# Shaping a minibinder against a hemerythrin domain

The target is a hemerythrin domain-containing protein from Alphaproteobacteria: MRQTVTIIRTEHRRLAAIINCFIGVLGDVEAQKNEPDFELLELIHDYFRSFLYKFHHPKEDQHLFPALLKVCPELSETIEKLEAEHEKGLVYLENLETSFMAFKENPASGLAAYIDAARTYRDFEWQHMGLEEKEILPVAEEKLPEETWIALDAIFTDHDDPVFGDRPTKKFETLLSKIVNTAPAPHGLAGK

The starting design is an 85-residue minibinder: MKNYDYDKVLESLHPLLIAILFLESLEEAEDEEDKKKLKKLYEKAAEDAKDGIEYLKEQGLLDAFMENPVEAMAEFMQQRDKARQ

A model of the two together, with the target as the first chain:
Amino acid sequence: MRQTVTIIRTEHRRLAAIINCFIGVLGDVEAQKNEPDFELLELIHDYFRSFLYKFHHPKEDQHLFPALLKVCPELSETIEKLEAEHEKGLVYLENLETSFMAFKENPASGLAAYIDAARTYRDFEWQHMGLEEKEILPVAEEKLPEETWIALDAIFTDHDDPVFGDRPTKKFETLLSKIVNTAPAPHGLAGK
Amino acid sequence: MKNYDYDKVLESLHPLLIAILFLESLEEAEDEEDKKKLKKLYEKAAEDAKDGIEYLKEQGLLDAFMENPVEAMAEFMQQRDKARQ
């Protein structure tokens, strides 16, 4: 498996874990099993915006998708859909962030809208990741030439980044670990 | 598609996914203090995942989820949502 493909699949697994954790934590608040942990929720929101939309998606849009279109123009409709989903996902994330702010201001009246926005965001992101895993990554692995993989691997491996600073992959691994250790069992590892 | 208890499958998968993430981080770790912390996190997550792993194995799903948990989980959730319509 190519290093870039391994990295993207790892990033998808990380997002999947945080989405599941997020929905579970909110489910406990809805069921009155726990009080909301706003610090935890802010870490999760930071992960969605900083890791997914500012770091993960731009690497796909700017590097993977253009490289794939050069050798596989028949994927143009699928790639256009995925690029549009990156834009649509920002609208869902903005709605989620707005509902989170309203929830923080008045938890009793804001909870239902926040949970609805969270479930909408989950369903969107699962479908989006599923499409990439099923229809993009296998074709890229089969079709991209070695020269292209050398360039992509340089972009996708952890390196100093002019926007994100030194070792951004390690930084996001630290954020993920903090979320999982703060979230209560069974959604995370806290209390174990 | 097979007739599964979808909620039980999804519940079983989550702690396995957490354990996979920490195992991968442990394999990449360079610093000995980081390795020690990640090993403890992995061991906690693996303990949480034991029942779910056995359930997925009994269902014949473990190999598919270990190969590509995101694709498998996304497809599984789609099947659940269609079955509820």

The site is mostly helical. Binder helix 1 lies across target Arg13, Arg14, Ala17 and Val180, helix 2 meets the target loop around Leu189, and helix 4 covers target Trp126 and Glu133. All structures and outcomes here are predictions, with no affinity measurements behind them.

Each step mutates the baseline, the best design so far, and only an improvement is carried forward.

## Edges of the interface

Problem 1. Binder Ile18, in helix 1, rests against target Val180. True or false: Ile18Val strengthens predicted binding.

Solution. False; predicted binding is essentially unchanged, and Ile18 stays. The shorter valine only grazes Val180, suggesting that a snug fit here matters little.

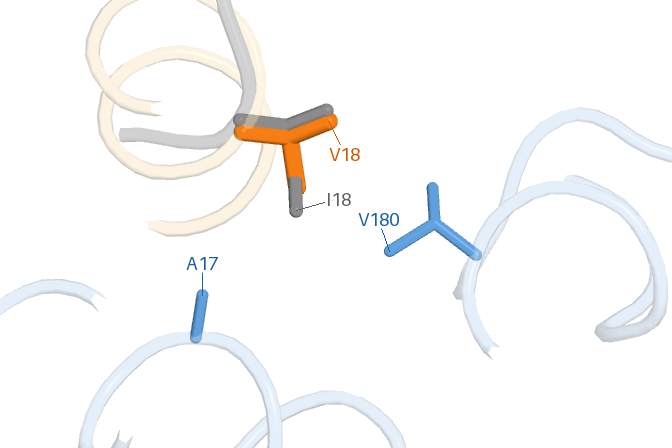
Ile18Val near target Ala17 and Val180, with the old side chain gray, the new one orange and target residues blue. Here and below, any dashes link polar atoms that lie close in one sampled model; the discussion ignores those that don't recur across predictions.

Problem 2. Binder Ala45, in helix 2, just brushes target Leu189. With Ala45Gly, is modelled binding tightened or loosened?

Solution. Seemingly neither, so the baseline stands. Glycine makes no lasting target contact, but alanine probably offers little to lose.

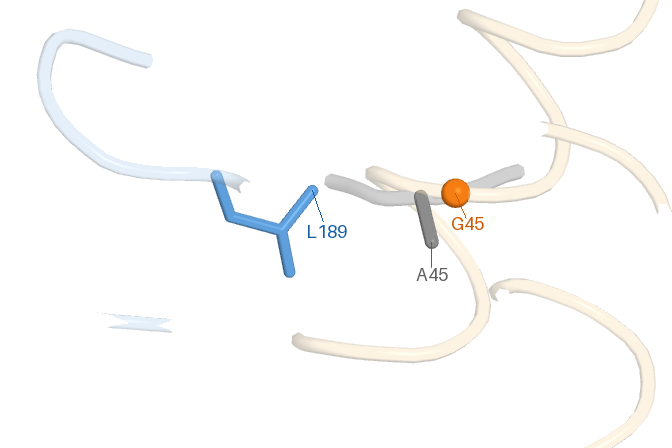
Ala45Gly beside target Leu189.

Problem 3. Binder Gln78, in helix 4, touches and hydrogen-bonds to target Gln127. Were the binder to carry Gln78Glu, how would it fare?

Solution. It is predicted on par with the baseline, which stays. Glutamate hardly reaches Gln127, while binder Met77 and Arg80 engage target Asp123, the latter through a salt bridge. These gains may offset the lost bond.

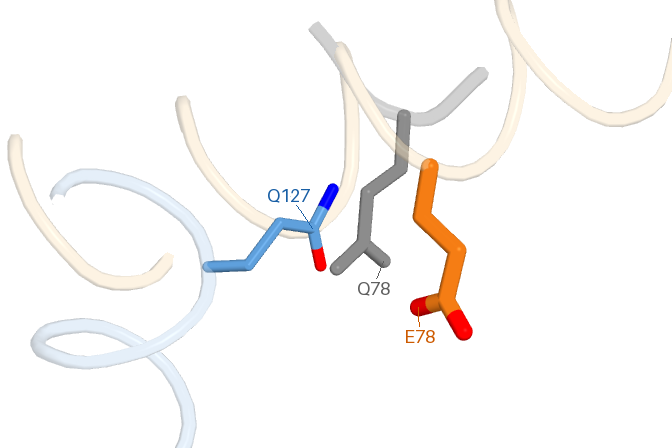
Gln78Glu beside target Gln127.

## Around target Asn20 and Trp126

Problem 4. In helix 1, binder His14 contacts target Asn20 and His187, hydrogen-bonding to the latter's backbone, and binder Phe22 lies against target Ser177, Val180 and Leu189. In the model, does His14Tyr + Phe22Met tighten or loosen the complex?

Solution. Neither; the modelled complex holds about as well, and the pair is dropped. Tyr14 keeps only Asn20, and Met22 only Leu189. New contacts from binder Leu17, Ile18 and Leu21 may compensate.

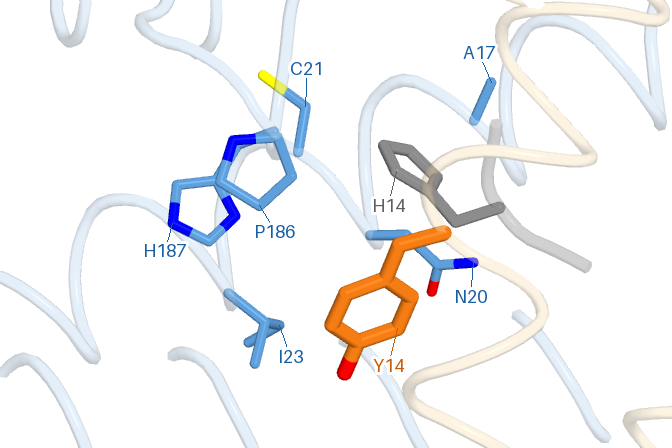
His14Tyr among target residues including Asn20, Pro186 and His187.

Problem 5. Binder Met73, in helix 4, leans on target Trp126. True or false: Met73Gln strengthens predicted binding.

Solution. True, predicted binding improves, and Gln73 joins the baseline. It keeps the Trp126 contact and adds a hydrogen bond to target Asn20, although binder Gln78 lets go of target Gln127. Glutamine probably suits this spot because it has roughly methionine's reach but ends in an amide that can pair with asparagine.

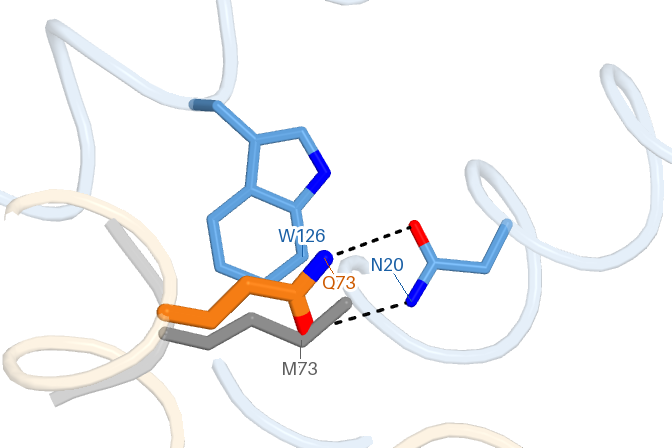
Met73Gln with target Asn20 and Trp126.

Problem 6. Binder Gln73 links target Asn20 and Trp126, while binder Met77, a turn along, touches target Arg122 and Trp126. With Gln73Met + Met77Ile, is binding tightened or loosened?

Solution. Loosened, by the look of the prediction, so neither is kept. Both new side chains contact only Trp126. Undoing step 5 plausibly explains the decline, and the share due to Ile77 cannot be separated.

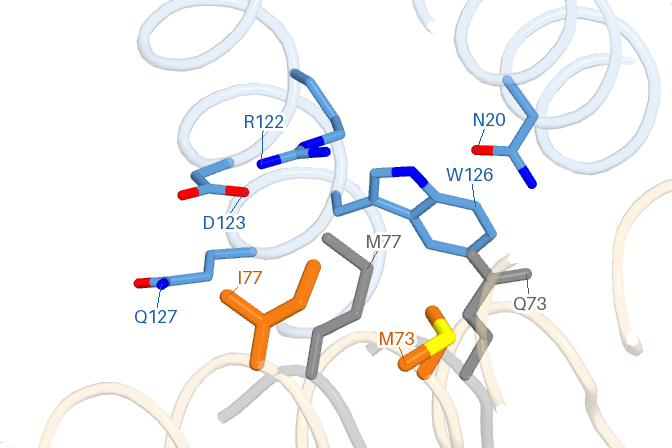
Gln73Met + Met77Ile with target Asn20, Arg122, Asp123, Trp126 and Gln127.

Problem 7. Binder Gln73 again starts out bonded to target Asn20 and resting on Trp126. How would a binder carrying Gln73Phe fare?

Solution. It is predicted to do worse than the baseline, so Gln73 remains. Phenylalanine meets Trp126, but its ring cannot replace the hydrogen bond to Asn20. As with methionine, nonpolar contact alone appears to be worth less than contact plus a polar partner.

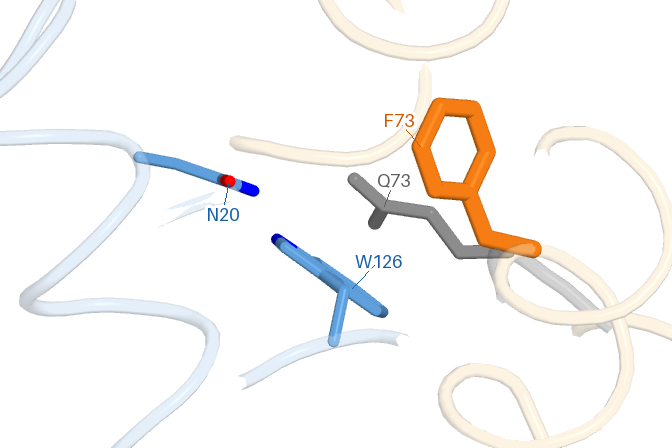
Gln73Phe with target Asn20 and Trp126.

## From target Arg14 to Leu189

Problem 8. Binder Ser25, in helix 1, scarcely reaches target Arg14. In the model, does Ser25Met tighten or loosen the complex?

Solution. It tightens the modelled complex, and Met25 enters the baseline. Methionine lies against target Arg14, Glu173 and Leu176. Its long, flexible side chain likely fills space that serine leaves open, using the carbon stems of the charged residues as a nonpolar surface.

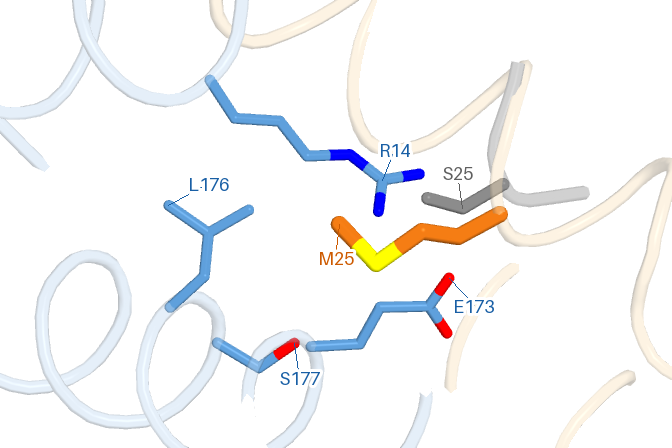
Ser25Met among target Arg14, Glu173, Leu176 and Ser177.

Problem 9. Binder Leu21, in helix 1, nestles among target Arg13, Arg14, Ala17 and Leu176. True or false: Leu21Arg strengthens predicted binding.

Solution. False; predicted binding gets far weaker, and the mutation is discarded. Arg21 retains only Arg14 and Leu176, and binder Ile18 and Met25 lose contacts too. A positive charge is probably costly in a nonpolar niche flanked by target arginines.

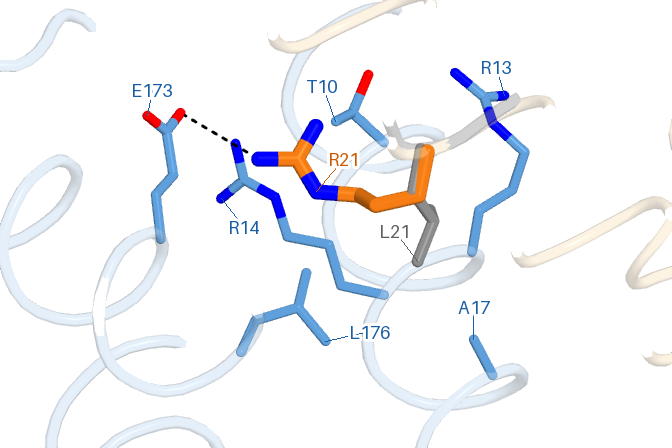
Leu21Arg among target residues including Arg13, Arg14, Ala17 and Leu176.

Problem 10. Binder Leu41, in helix 2, contacts target Leu189. With Leu41Ala, is modelled binding tightened or loosened?

Solution. Seemingly neither, and Leu41 stays. Alanine only skims target Asn181 and Leu189. As in step 2, this face of helix 2 appears to bear little load.

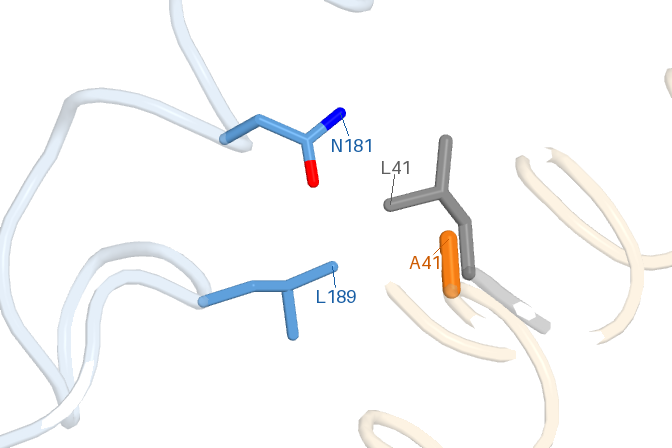
Leu41Ala near target Asn181 and Leu189.

## Around target Arg13 and Glu133

Problem 11. Binder Leu21 touches target Arg13, Arg14, Ala17 and Leu176, and binder Glu71, in helix 4, touches target Lys134. Were the binder to carry Leu21Val + Glu71Leu, how would it fare?

Solution. It is predicted to beat the baseline, and both mutations are carried forward. Val21 gives up only Ala17, while Leu71 lies along target Glu133 and Lys134. Binder Phe22 reaches target Leu176 as Met25 leaves it, and binder Glu28 gains a salt bridge to target Arg14. Valine may let helix 1 settle differently, and leucine removes a negative charge near Glu133, but neither can be credited alone.

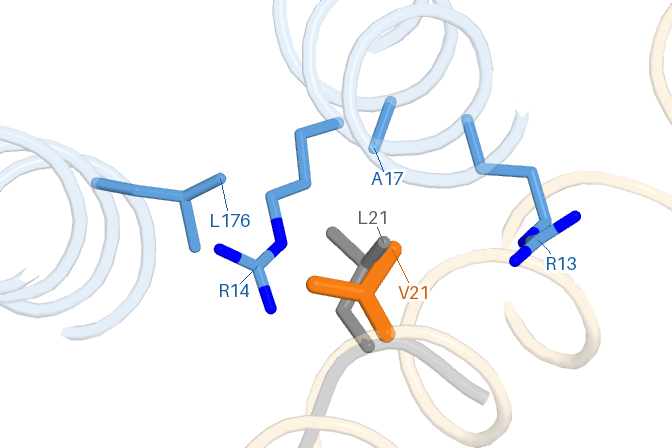
Leu21Val among target Arg13, Arg14, Ala17 and Leu176.

Problem 12. Binder Leu17, in helix 1, covers target Arg13, Ala16 and Ala17, while binder Ala74, in helix 4, grazes target Trp126 and Gly130. In the model, does Leu17Ile + Ala74Phe tighten or loosen the complex?

Solution. Neither; modelled binding is about the same, and the baseline holds. Ile17 keeps only Ala17, whereas Phe74 spreads over target Trp126, Gln127 and Gly130. Binder Glu75 loses its salt bridge to target Lys134. Gains and losses may cancel.

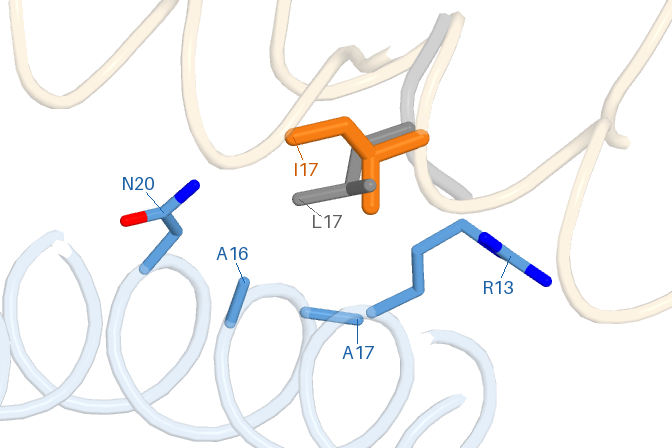
Leu17Ile with target Arg13, Ala16, Ala17 and Asn20.

Problem 13. Binder Asn68, in the loop before helix 4, hydrogen-bonds to target Glu133. True or false: Asn68Lys strengthens predicted binding.

Solution. False; predicted binding is essentially unchanged, and Asn68 stays. Lysine forfeits that bond and sits near the like charge of target Arg9, and binder Gln73 loses its bond to target Asn20. The contacts do not explain why this costs so little.

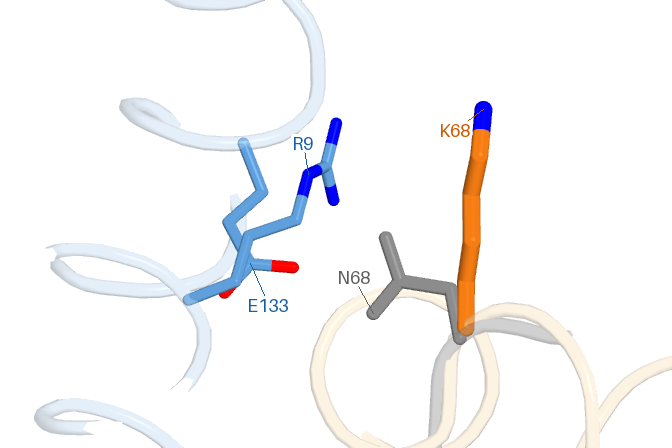
Asn68Lys with target Arg9 and Glu133.

Problem 14. Binder Pro69, at the start of helix 4, sits against target Arg13. With Pro69Trp, is binding tightened or loosened?

Solution. Greatly loosened, the model suggests, so Pro69 is retained. The binder shifts on the target, and tryptophan makes only glancing contact with target Ala17. Binder Leu71, Gln73 and Glu75 lose their respective links to target Glu133, Asn20 and Lys134. The large ring probably cannot fit where compact proline starts the helix.

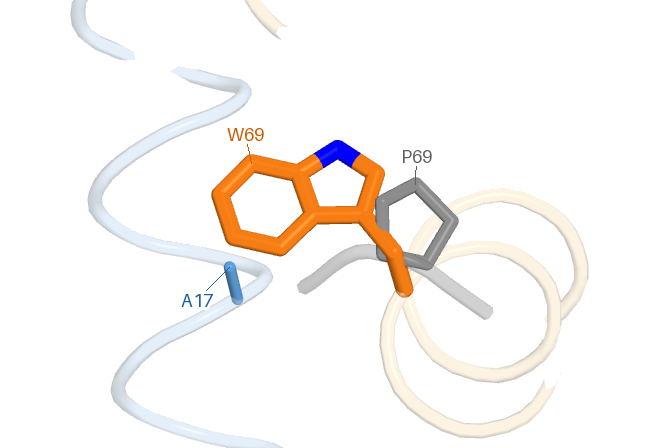
Pro69Trp near target Ala17, with the old binder laid onto the new pose.

## Across the site, from loop to helices

Problem 15. Binder Lys44, in helix 2, touches target Leu189 and hydrogen-bonds to its backbone. How would a binder carrying Lys44Val fare?

Solution. It is expected to be on par with the baseline, which stays. Valine contacts target Lys192 instead. The lost bond may be exposed enough for water to replace it cheaply.

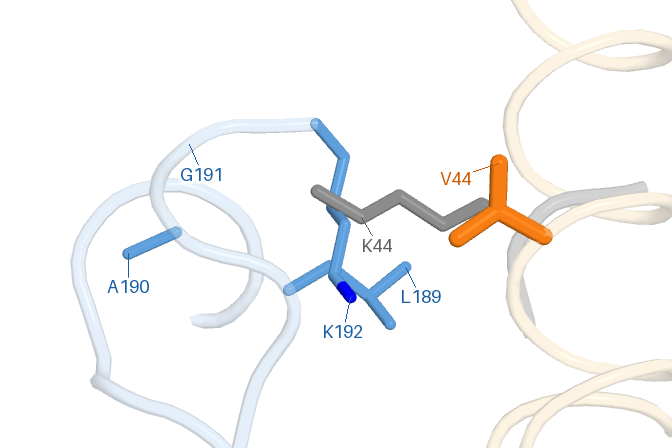
Lys44Val beside target Leu189, Ala190, Gly191 and Lys192.

Problem 16. Binder Glu24, in helix 1, lies against target Arg13 in a salt bridge. Binder Val70, in helix 4, tucks among target His12, Arg13, Trp126, Met129 and Glu133. In the model, does Glu24Lys + Val70Tyr tighten or loosen the complex?

Solution. It loosens the modelled complex sharply, and both are dropped. Lys24 finds no stable partner, and Tyr70 trades His12 and Arg13 for target Ala16 and Gly130. Charge reversal beside Arg13 and crowding of valine's pocket are both plausible causes, and this step cannot separate them.

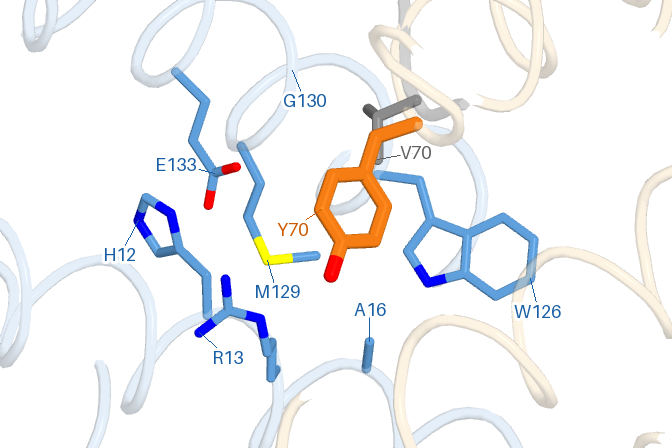
Val70Tyr among target residues including Arg13, Trp126, Met129 and Glu133, with the old binder laid onto the new pose.

Problem 17. Binder Leu17 covers target Arg13, Ala16 and Ala17, and binder Gln73 spans target Asn20 and Trp126. True or false: Leu17Val + Gln73Met strengthens predicted binding.

Solution. False; predicted binding gets weaker, and the baseline stands. Val17 reaches only Ala17, and Met73 keeps Trp126 without the Asn20 bond. Losing glutamine likely hurts, given step 5, and the shorter valine may or may not add to the cost.

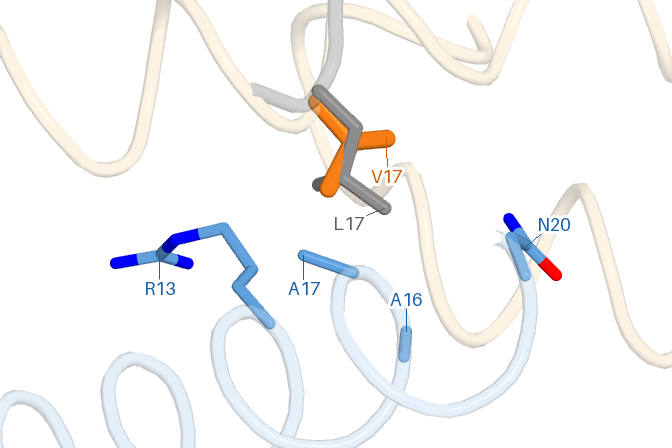
Leu17Val with target Arg13, Ala16, Ala17 and Asn20.

Problem 18. Binder Met25, in helix 1, now contacts target Arg14 and Glu173. With Met25Tyr, is modelled binding tightened or loosened?

Solution. Seemingly neither, so Met25 stays. Tyrosine meets the same residues, which suggests that reaching them matters more than the side chain's exact shape.

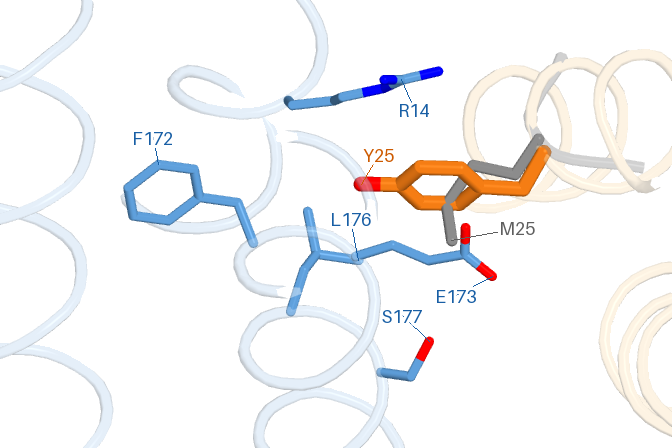
Met25Tyr among target residues including Arg14, Glu173 and Leu176.

## The whole interface

The best design is the baseline from step 11, carrying Leu21Val + Ser25Met + Glu71Leu + Met73Gln. It is predicted to bind far better than the start, with a confidently modelled interface.

Its sequence is: MKNYDYDKVLESLHPLLIAIVFLEMLEEAEDEEDKKKLKKLYEKAAEDAKDGIEYLKEQGLLDAFMENPVLAQAEFMQQRDKARQ

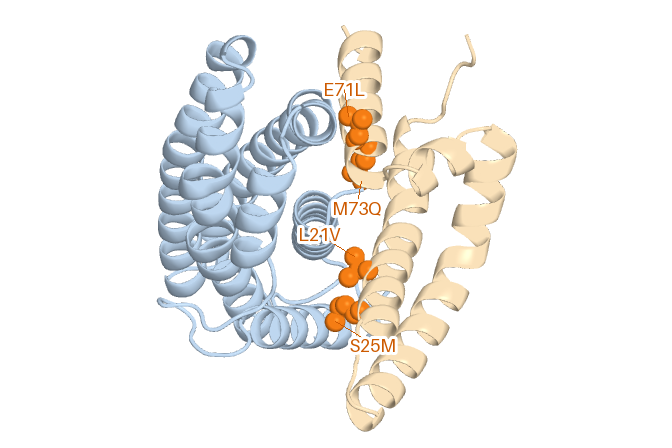
The final complex, with the target pale blue, the binder pale orange and side chains that differ from the start as orange spheres.

The predictions favor a binder that grips through helices 1 and 4. On helix 1, they favor a modest nonpolar residue at 21 and a large one, methionine or tyrosine, at 25 to reach target Arg14 and Glu173. The best design also sets binder Glu24 and Glu28 opposite target Arg13 and Arg14.

On helix 4, they favor compact Pro69 and a glutamine at 73, which can touch target Trp126 while bonding to Asn20. Binder Val70 and Leu71 belong to the favored pattern too, though the evidence comes from paired mutations. Helix 2 and binder positions 18, 68 and 78 tolerate the changes tried without gaining from them.

The predictions argue against arginine at binder position 21, a bulky ring at 69, a nonpolar replacement at 73, and lysine at 24 combined with tyrosine at 70.